Scientist: The target is holo-[acyl-carrier-protein] synthase from Bacillaceae.

Target sequence: MKGGLHIYLIGSDIIEVDKVKESINYFGKKYLLKLYTDKEIDYCMRFYNTYAQNFAARFAVKEAVIKILNPSDYHISFRDIELEKNNDGSCNVRLHNNARILAKNKNINDFSVSLSHEEKYALATVIASVKRGD

Starting minibinder: MSEEERELERRLGRRYDELLKRGAPPEEIVEVLIKLAKISPLVGQYLFASYLAKFVGNNERIIRKYLEVAESMPPEYREDAYDFLREALER

Predicted complex (target, then binder):
């Protein structure tokens, strides 16, 4: 039998764009720095018309990844889960700190992400694989 | 949160994005940024400071306009405005 067993994990989340917009405007800079990396903030703030949708989409990604990681006793900051936007339009999930350590310990890898957003809602779906080697 | 205010915000946002994409003169972009900062205090102030850092630099006249807008804001937004400006000028 070639290779090991693969188990696929899925997480999804839907975020109300107006709630994110209200939170940004009410809590200010502290809200952004608590939840988003500098790279994410720079990307989302490039244009005015879509900033709230882009932040909501990233919030949805972070929630979806947390569902996959199922952290239990780990403290995982939303900043530890970063969505990277590539020049070709594709997206990657990058994990930092405790999120990366937890994913490694659980053998969770190969994150694939799809985003969709419109005026009212942002949706993220994340799929990852677990290779059982023990 | 009136429908007229939401429509104005959308119009100003589209205008800002359009001007930025075509590389409009700073005077035009700053005029829109002033209006955006008043209707969307945190994001508008952030964009204004970011624009200063990337495209204008240490222009005393435009910095004065930024500070005038910050002083017109509710107190809870002023500290963020000053921080955004300080960070922009350090870049």
């Amino acid at each position: 039998m070639k290779g090991g067993l693969h188990i696929y994990l899925i997480g999804s989340d839907i975020i109300e764009v107006d709630k994110v917009k209200e939170s940004i405007n009410y809590f200010g800079k502290k809200y952004l720095l608590k939840l988003y990396t500098d790279k994410e903030i720079d990307y989302c703030m490039r244009f005015y018309n879509t900033y709230a949708q882009n932040f909501a989409a990233r919030f949805a990604v972070k929630e979806a990844v947390i569902k996959i990681l199922n952290p239990s006793d780990y403290h995982i900051s939303f900043r530890d889960i970063e969505l990277e936007k590539n020049n070709d339009g594709s997206c990657n999930v990058r994990l930092h700190n405790n999120a990366r350590i937890l994913a490694k310990n659980k053998n969770i890898n190969d994150f694939s992400v799809s985003l969709s957003h419109e005026e009212k809602y942002a949706l993220a779906t994340v799929i990852a694989s677990v290779k059982r080697g023990d | 949160m009136s429908e007229e205010e939401r429509e104005l915000e959308r119009r100003l946002g589209r205008r800002y994005d359009e001007l930025l994409k075509r590389g409009a003169p700073p005077e035009e972009i700053v005029e829109v940024l002033i209006k955006l900062a008043k209707i969307s205090p945190l994001v508008g102030q952030y964009l204004f400071a970011s624009y200063l850092a990337k495209f204008v630099g240490n222009n005393e006249r435009i910095i004065r306009k930024y500070l005038e807008v910050a002083e017109s804001m509710p107190p809870e937004y002023r500290e963020d405005a000053y921080d955004f400006l300080r960070e922009a000028l350090e870049r």

All structures and binding effects here are computed estimates that experiments would have to confirm.

What do Val43Pro, Val69Ile and Asp80Ile do together in the binder?

Colleague: Predicted binding is far weaker. Val43 sat against target Met45, Tyr48 and Tyr51, Asp80 hydrogen-bonded to the backbone of target Lys29, and Val69 had no stable contact. The variant cannot be placed reliably; proline may distort helix 3, but no mutation is isolated.

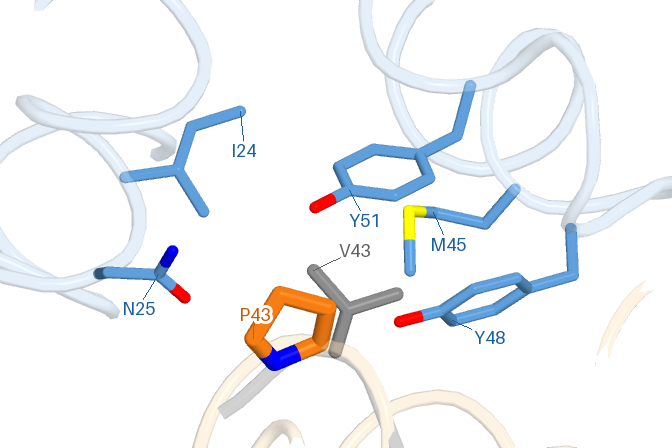
Val43Pro, with the old side chain gray, the new one orange, and target Ile24, Asn25, Met45, Tyr48 and Tyr51 blue. The close-ups each come from a single predicted structure, whose polar contacts are dashed; a bond that most other predictions lack is treated as absent in the text.

Scientist: What about Leu47His, in helix 3?

Colleague: Predicted binding is essentially unchanged. Histidine keeps leucine's contact with target Tyr48 and adds a hydrogen bond to the target's Met45 backbone. Gains and losses elsewhere may cancel out. The starting design remains the template, the best so far.

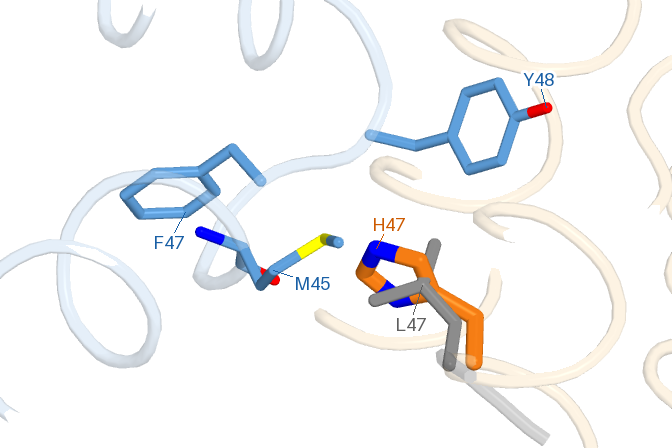
Leu47His beside target Met45, Phe47 and Tyr48.

Scientist: And Asp83Gln, in helix 5?

Colleague: The calculation shows no clear preference, so the template stays. Aspartate only grazed target Lys29, and glutamine makes no lasting contact, suggesting there was little to lose.

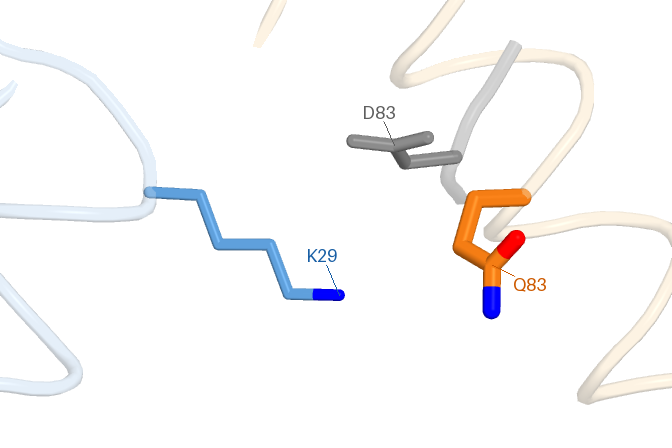
Asp83Gln with target Lys29.

Scientist: How do Lys21Phe, Ser40Trp and Asp80Asn fare?

Colleague: They are strongly disfavored by the calculation. Binder Lys21 rested on target Phe47, while Ser40 and Asp80 hydrogen-bonded to target Tyr48 and Lys29, respectively. No dependable binding mode emerges. Tryptophan might crowd its loop, though any of the three could be responsible.

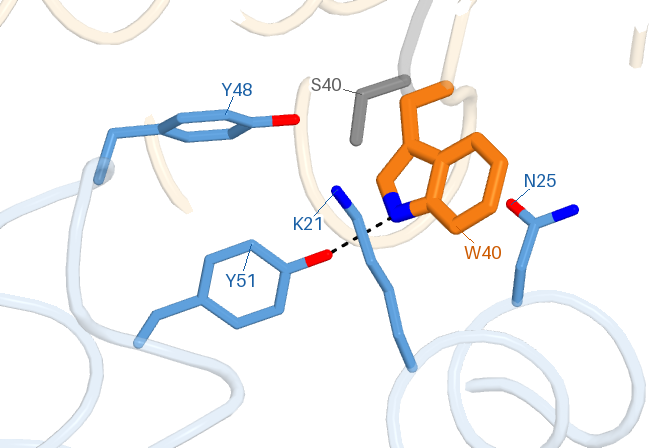
Ser40Trp with target Lys21, Asn25, Tyr48 and Tyr51.

Scientist: What does Asp17Ser do in helix 1?

Colleague: It is predicted to diminish binding sharply. Aspartate lay against target Phe47 and Tyr48 and hydrogen-bonded to the backbone of Tyr48 and Asn49. The new arrangement is uncertain, but serine is probably too short to replace those bonds.

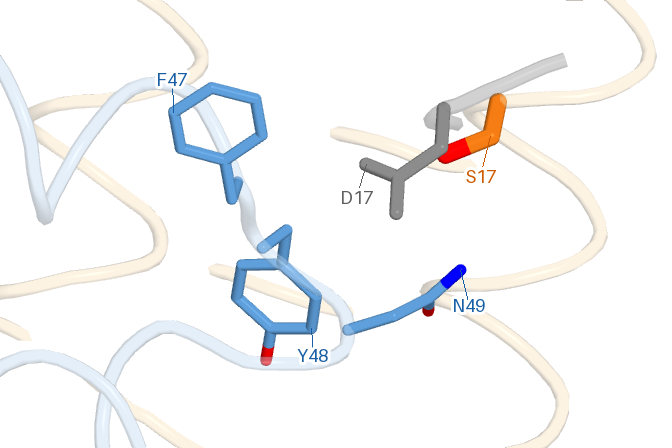
Asp17Ser beside target Phe47, Tyr48 and Asn49.

Scientist: And Glu9Ile with Gly13Arg and Ser40Thr?

Colleague: That variant is predicted to destabilize the complex severely. Glu9 formed a salt bridge with target Lys21 and, like Ser40, hydrogen-bonded to target Tyr48, which Gly13 just brushed. With no reliable model, lost charge pairing and crowding by arginine are only possibilities.

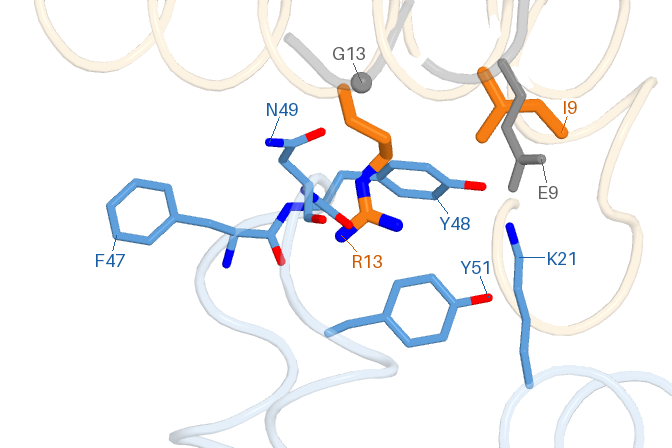
Gly13Arg and Glu9Ile, overlaid on the earlier design's pose, with target Lys21, Phe47, Tyr48, Asn49 and Tyr51.

Scientist: What about Glu9Tyr alone?

Colleague: Predicted binding is much weaker, and the binder's placement is unresolved. Tyrosine cannot reproduce glutamate's salt bridge to target Lys21, and its ring may fit poorly between helix 1 and target Tyr48.

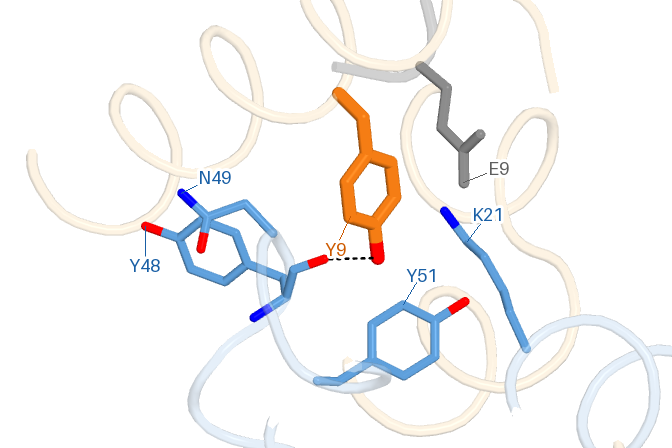
Glu9Tyr with target Lys21, Tyr48, Asn49 and Tyr51.

Scientist: How does Val43Leu compare?

Colleague: The calculation heavily disfavors it and finds no convincing complex. Leucine is also hydrophobic, but longer and differently branched, so valine's site against target Met45, Tyr48 and Tyr51 seems sensitive to shape.

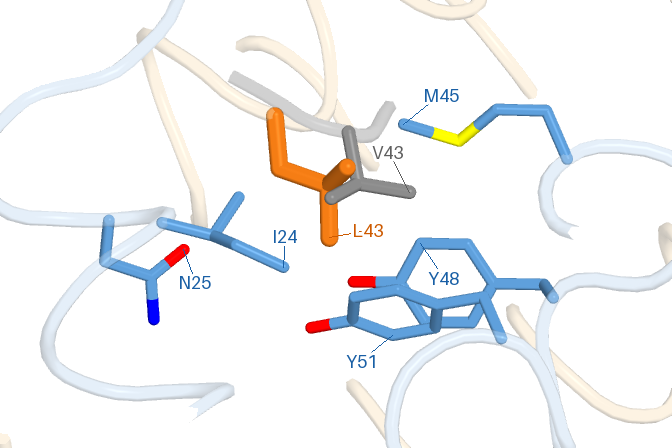
Val43Leu among target Ile24, Asn25, Met45, Tyr48 and Tyr51.

Scientist: And Tyr16Lys, in helix 1?

Colleague: It is predicted to diminish binding greatly, leaving no trustworthy arrangement. Tyrosine only skimmed target Arg46 and Tyr48, so its contacts don't explain a loss this large.

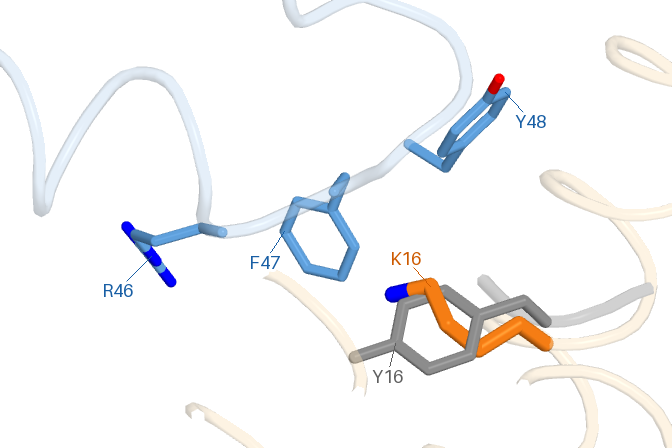
Tyr16Lys, overlaid on the earlier design's pose, with target Arg46, Phe47 and Tyr48.

Scientist: What happens with Leu36Ile, in helix 2?

Colleague: Predicted binding is far weaker. Leucine nestled against target Tyr48, and isoleucine's contacts cannot be assigned. Moving the branch closer to the backbone may spoil the fit or strain the helix.

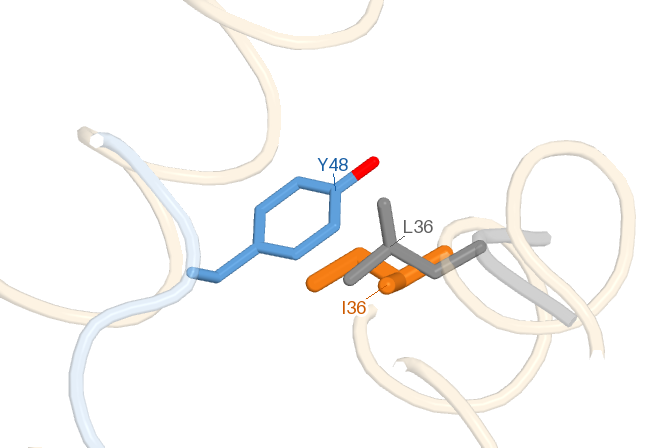
Leu36Ile beside target Tyr48.

Scientist: And Leu36Asp?

Colleague: It too is strongly disfavored, with no settled binding mode. Aspartate puts a charge where target Tyr48 met a nonpolar surface. Together, the two variants suggest that both shape and hydrophobicity matter here.

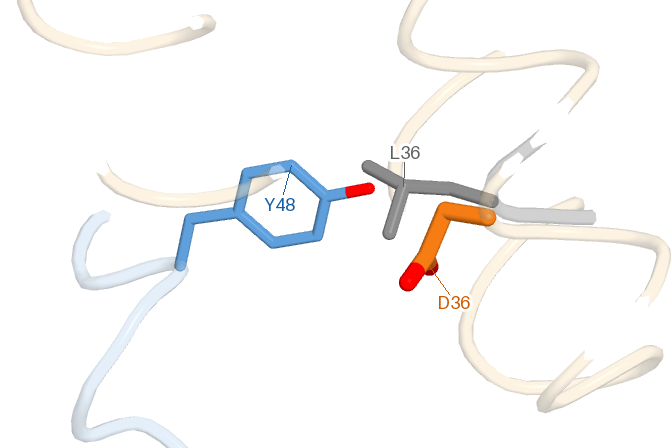
Leu36Asp beside target Tyr48.

Scientist: What does Asp80Leu do in helix 5?

Colleague: It is predicted to destabilize the complex. Leucine still touches target Lys29 but loses aspartate's hydrogen bond to that residue's backbone. Packing alone apparently doesn't compensate.

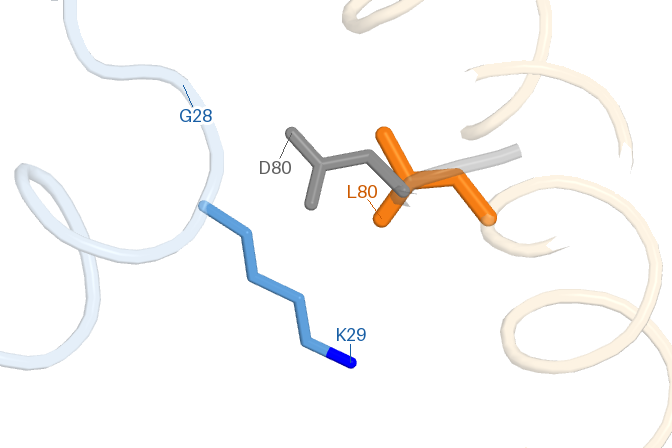
Asp80Leu with target Gly28 and Lys29.

Scientist: How about Leu42Thr, in helix 3?

Colleague: It is predicted to boost binding, and this variant becomes the template. Threonine keeps leucine's contacts with target Ile24 and Gly28, while binder Asp83 now settles against target Lys29. A smaller side chain may let the helices sit more snugly.

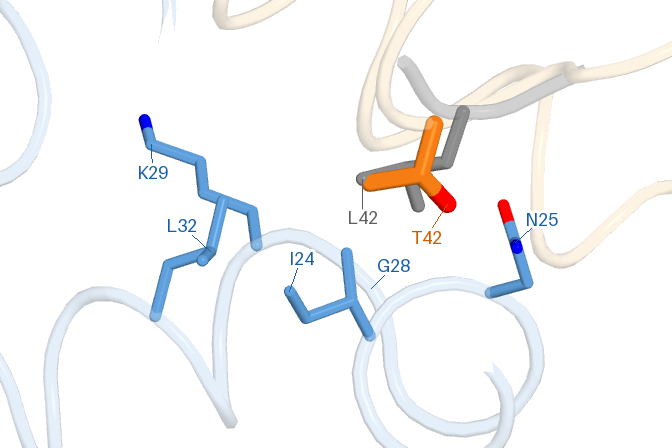
Leu42Thr with target Ile24, Asn25, Gly28, Lys29 and Leu32.

Scientist: And Leu47Met on that template?

Colleague: Predicted binding is stronger, so the mutation is carried forward. Leucine touched target Met45 and Tyr48; methionine reaches Tyr51 as well, and binder Leu20 meets target Phe47. The longer, flexible chain probably fills this hydrophobic patch better.

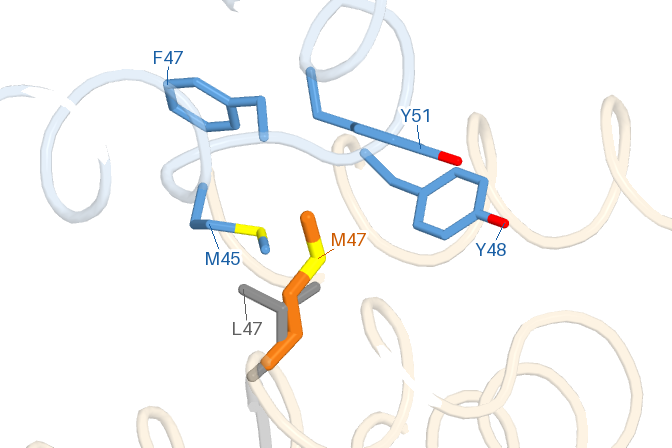
Leu47Met among target Met45, Phe47, Tyr48 and Tyr51.

Scientist: What about Thr42Leu, Val43Ile and Asp83Glu together?

Colleague: They are predicted to diminish binding. Position 42 loses target Ile24, Ile43 keeps valine's partners, and Glu83 gives up the salt bridge that Asp83 makes with target Lys29 in this template. Hydrogen bonds to target Asn25 and Lys29 also disappear, but no single mutation can be blamed.

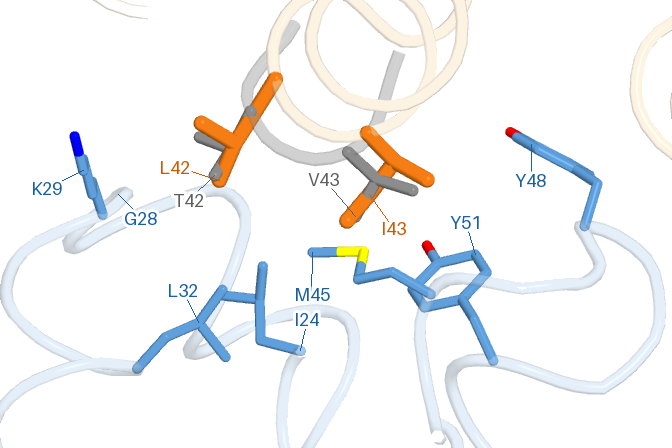
Val43Ile and Thr42Leu with target Ile24, Gly28, Lys29, Leu32, Met45, Tyr48 and Tyr51.

Scientist: And Lys21Arg, Val43Ile and Met47Gln?

Colleague: The calculation disfavors them. Arg21 loses target Phe47, and Gln47 hydrogen-bonds to the target's Met45 backbone but no longer packs against that residue or Tyr51. Ile43 adds contacts with target Ile24 and Asn25, yet the lost packing may outweigh them.

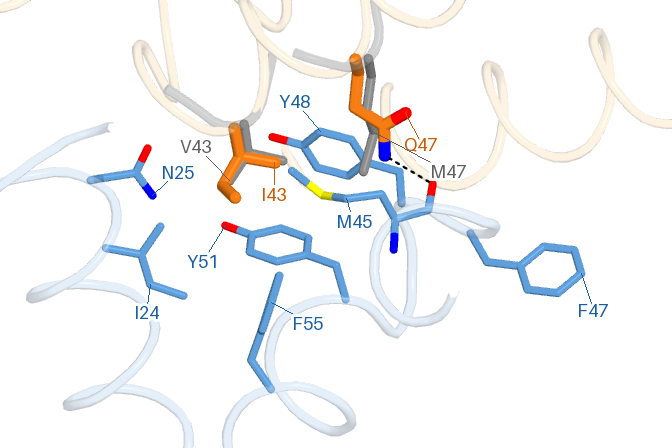
Val43Ile and Met47Gln with target Ile24, Asn25, Met45, Phe47, Tyr48, Tyr51 and Phe55.

Scientist: How do Arg14Glu, Gln45Met and Leu52Ile fare?

Colleague: They are predicted to stabilize the complex, and all three enter the template. None of the old residues held a steady target contact. Glu14 now hydrogen-bonds through its backbone to target Asn49, the two helix 3 mutations add no contact, and binder Ser40 loses target Tyr48. These changes neither clearly explain the gain nor single out one mutation.

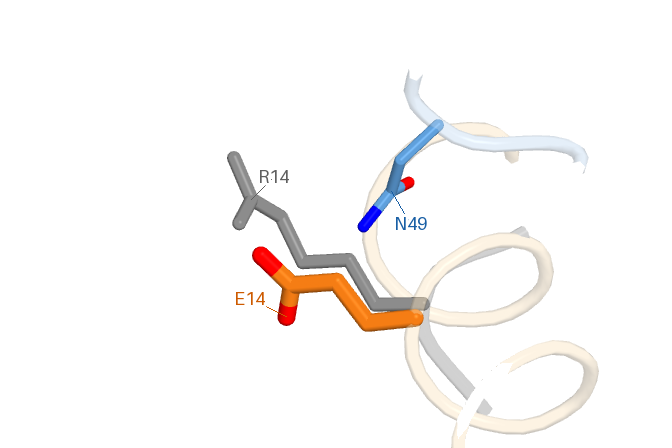
Arg14Glu beside target Asn49.

Scientist: What does Tyr16Thr do?

Colleague: Predicted binding is much weaker. Threonine touches target Tyr48 more than tyrosine did, but binder Glu9 shifts off that ring and Asp17 loses target Phe47. Since lysine also fares poorly here, tyrosine may help position helix 1.

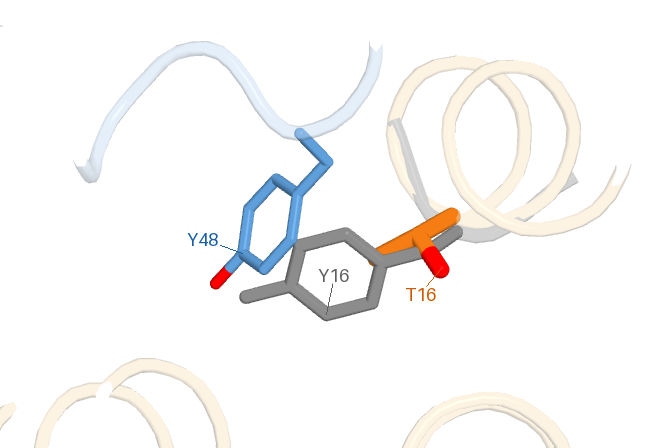
Tyr16Thr beside target Tyr48.

Scientist: And Pro41Leu, Thr42Leu and Tyr46Trp, in helix 3?

Colleague: They are strongly disfavored by the calculation. Position 41 still just brushes target Asn25, and Leu42 loosens its contact with target Gly28. Trp46 extends beyond target Ile41 and Met45 to Lys29 and Leu32, but binder Glu9 loses its salt bridge and Val43 loses target Met45. The combined bulk may displace the binder.

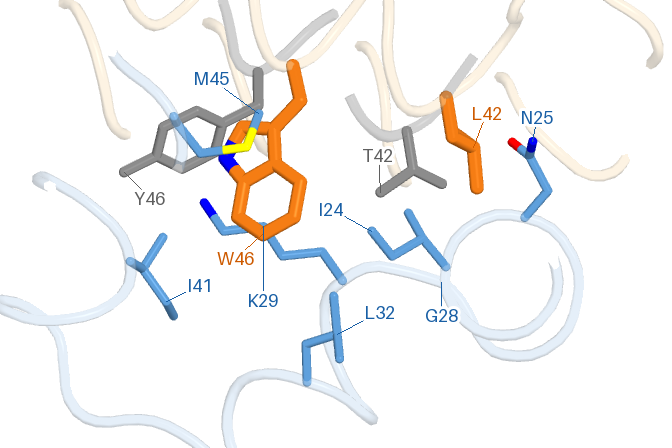
Tyr46Trp and Thr42Leu with target Ile24, Asn25, Gly28, Lys29, Leu32, Ile41 and Met45.

Scientist: Which design is best overall?

Colleague: The template carrying Arg14Glu, Leu42Thr, Gln45Met, Leu47Met and Leu52Ile. Its predicted binding is far stronger than the starting design's, and its interface is modelled with confidence.

Final sequence: MSEEERELERRLGERYDELLKRGAPPEEIVEVLIKLAKISPTVGMYMFASYIAKFVGNNERIIRKYLEVAESMPPEYREDAYDFLREALER

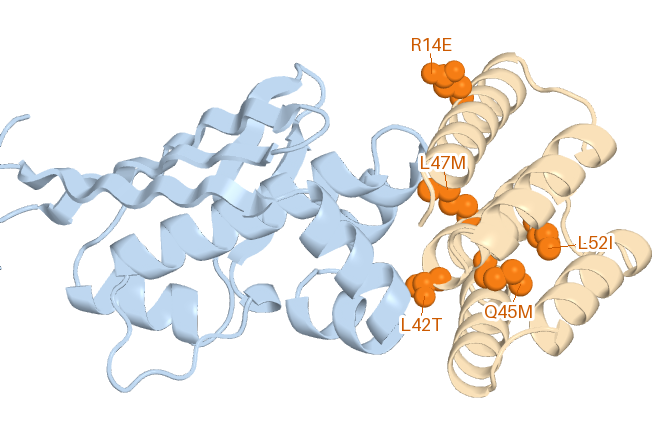
The final complex, with the target pale blue, the binder pale orange and side chains that differ from the start as orange spheres.

Scientist: So what does this target want from a binder?

Colleague: The predictions favor closely fitted hydrophobic side chains around target Met45, Tyr48 and Tyr51: leucine at binder position 36, valine at 43 and methionine at 47. They also favor a small threonine at 42, facing target Gly28, and keeping tyrosine at 16 despite its slight contact.

Around that patch, they favor acidic side chains. Binder Glu9 pairs with target Lys21, Asp17 holds the backbone of target Tyr48 and Asn49, and Asp80 holds that of target Lys29, whose charge pairs with binder Asp83 and Glu87.

The calculations argue against removing the acids at 9, 17 and 80, placing aspartate at 36, or assuming that similar hydrophobic residues are interchangeable. Even a variant that gains contacts can be disfavored when established ones are lost.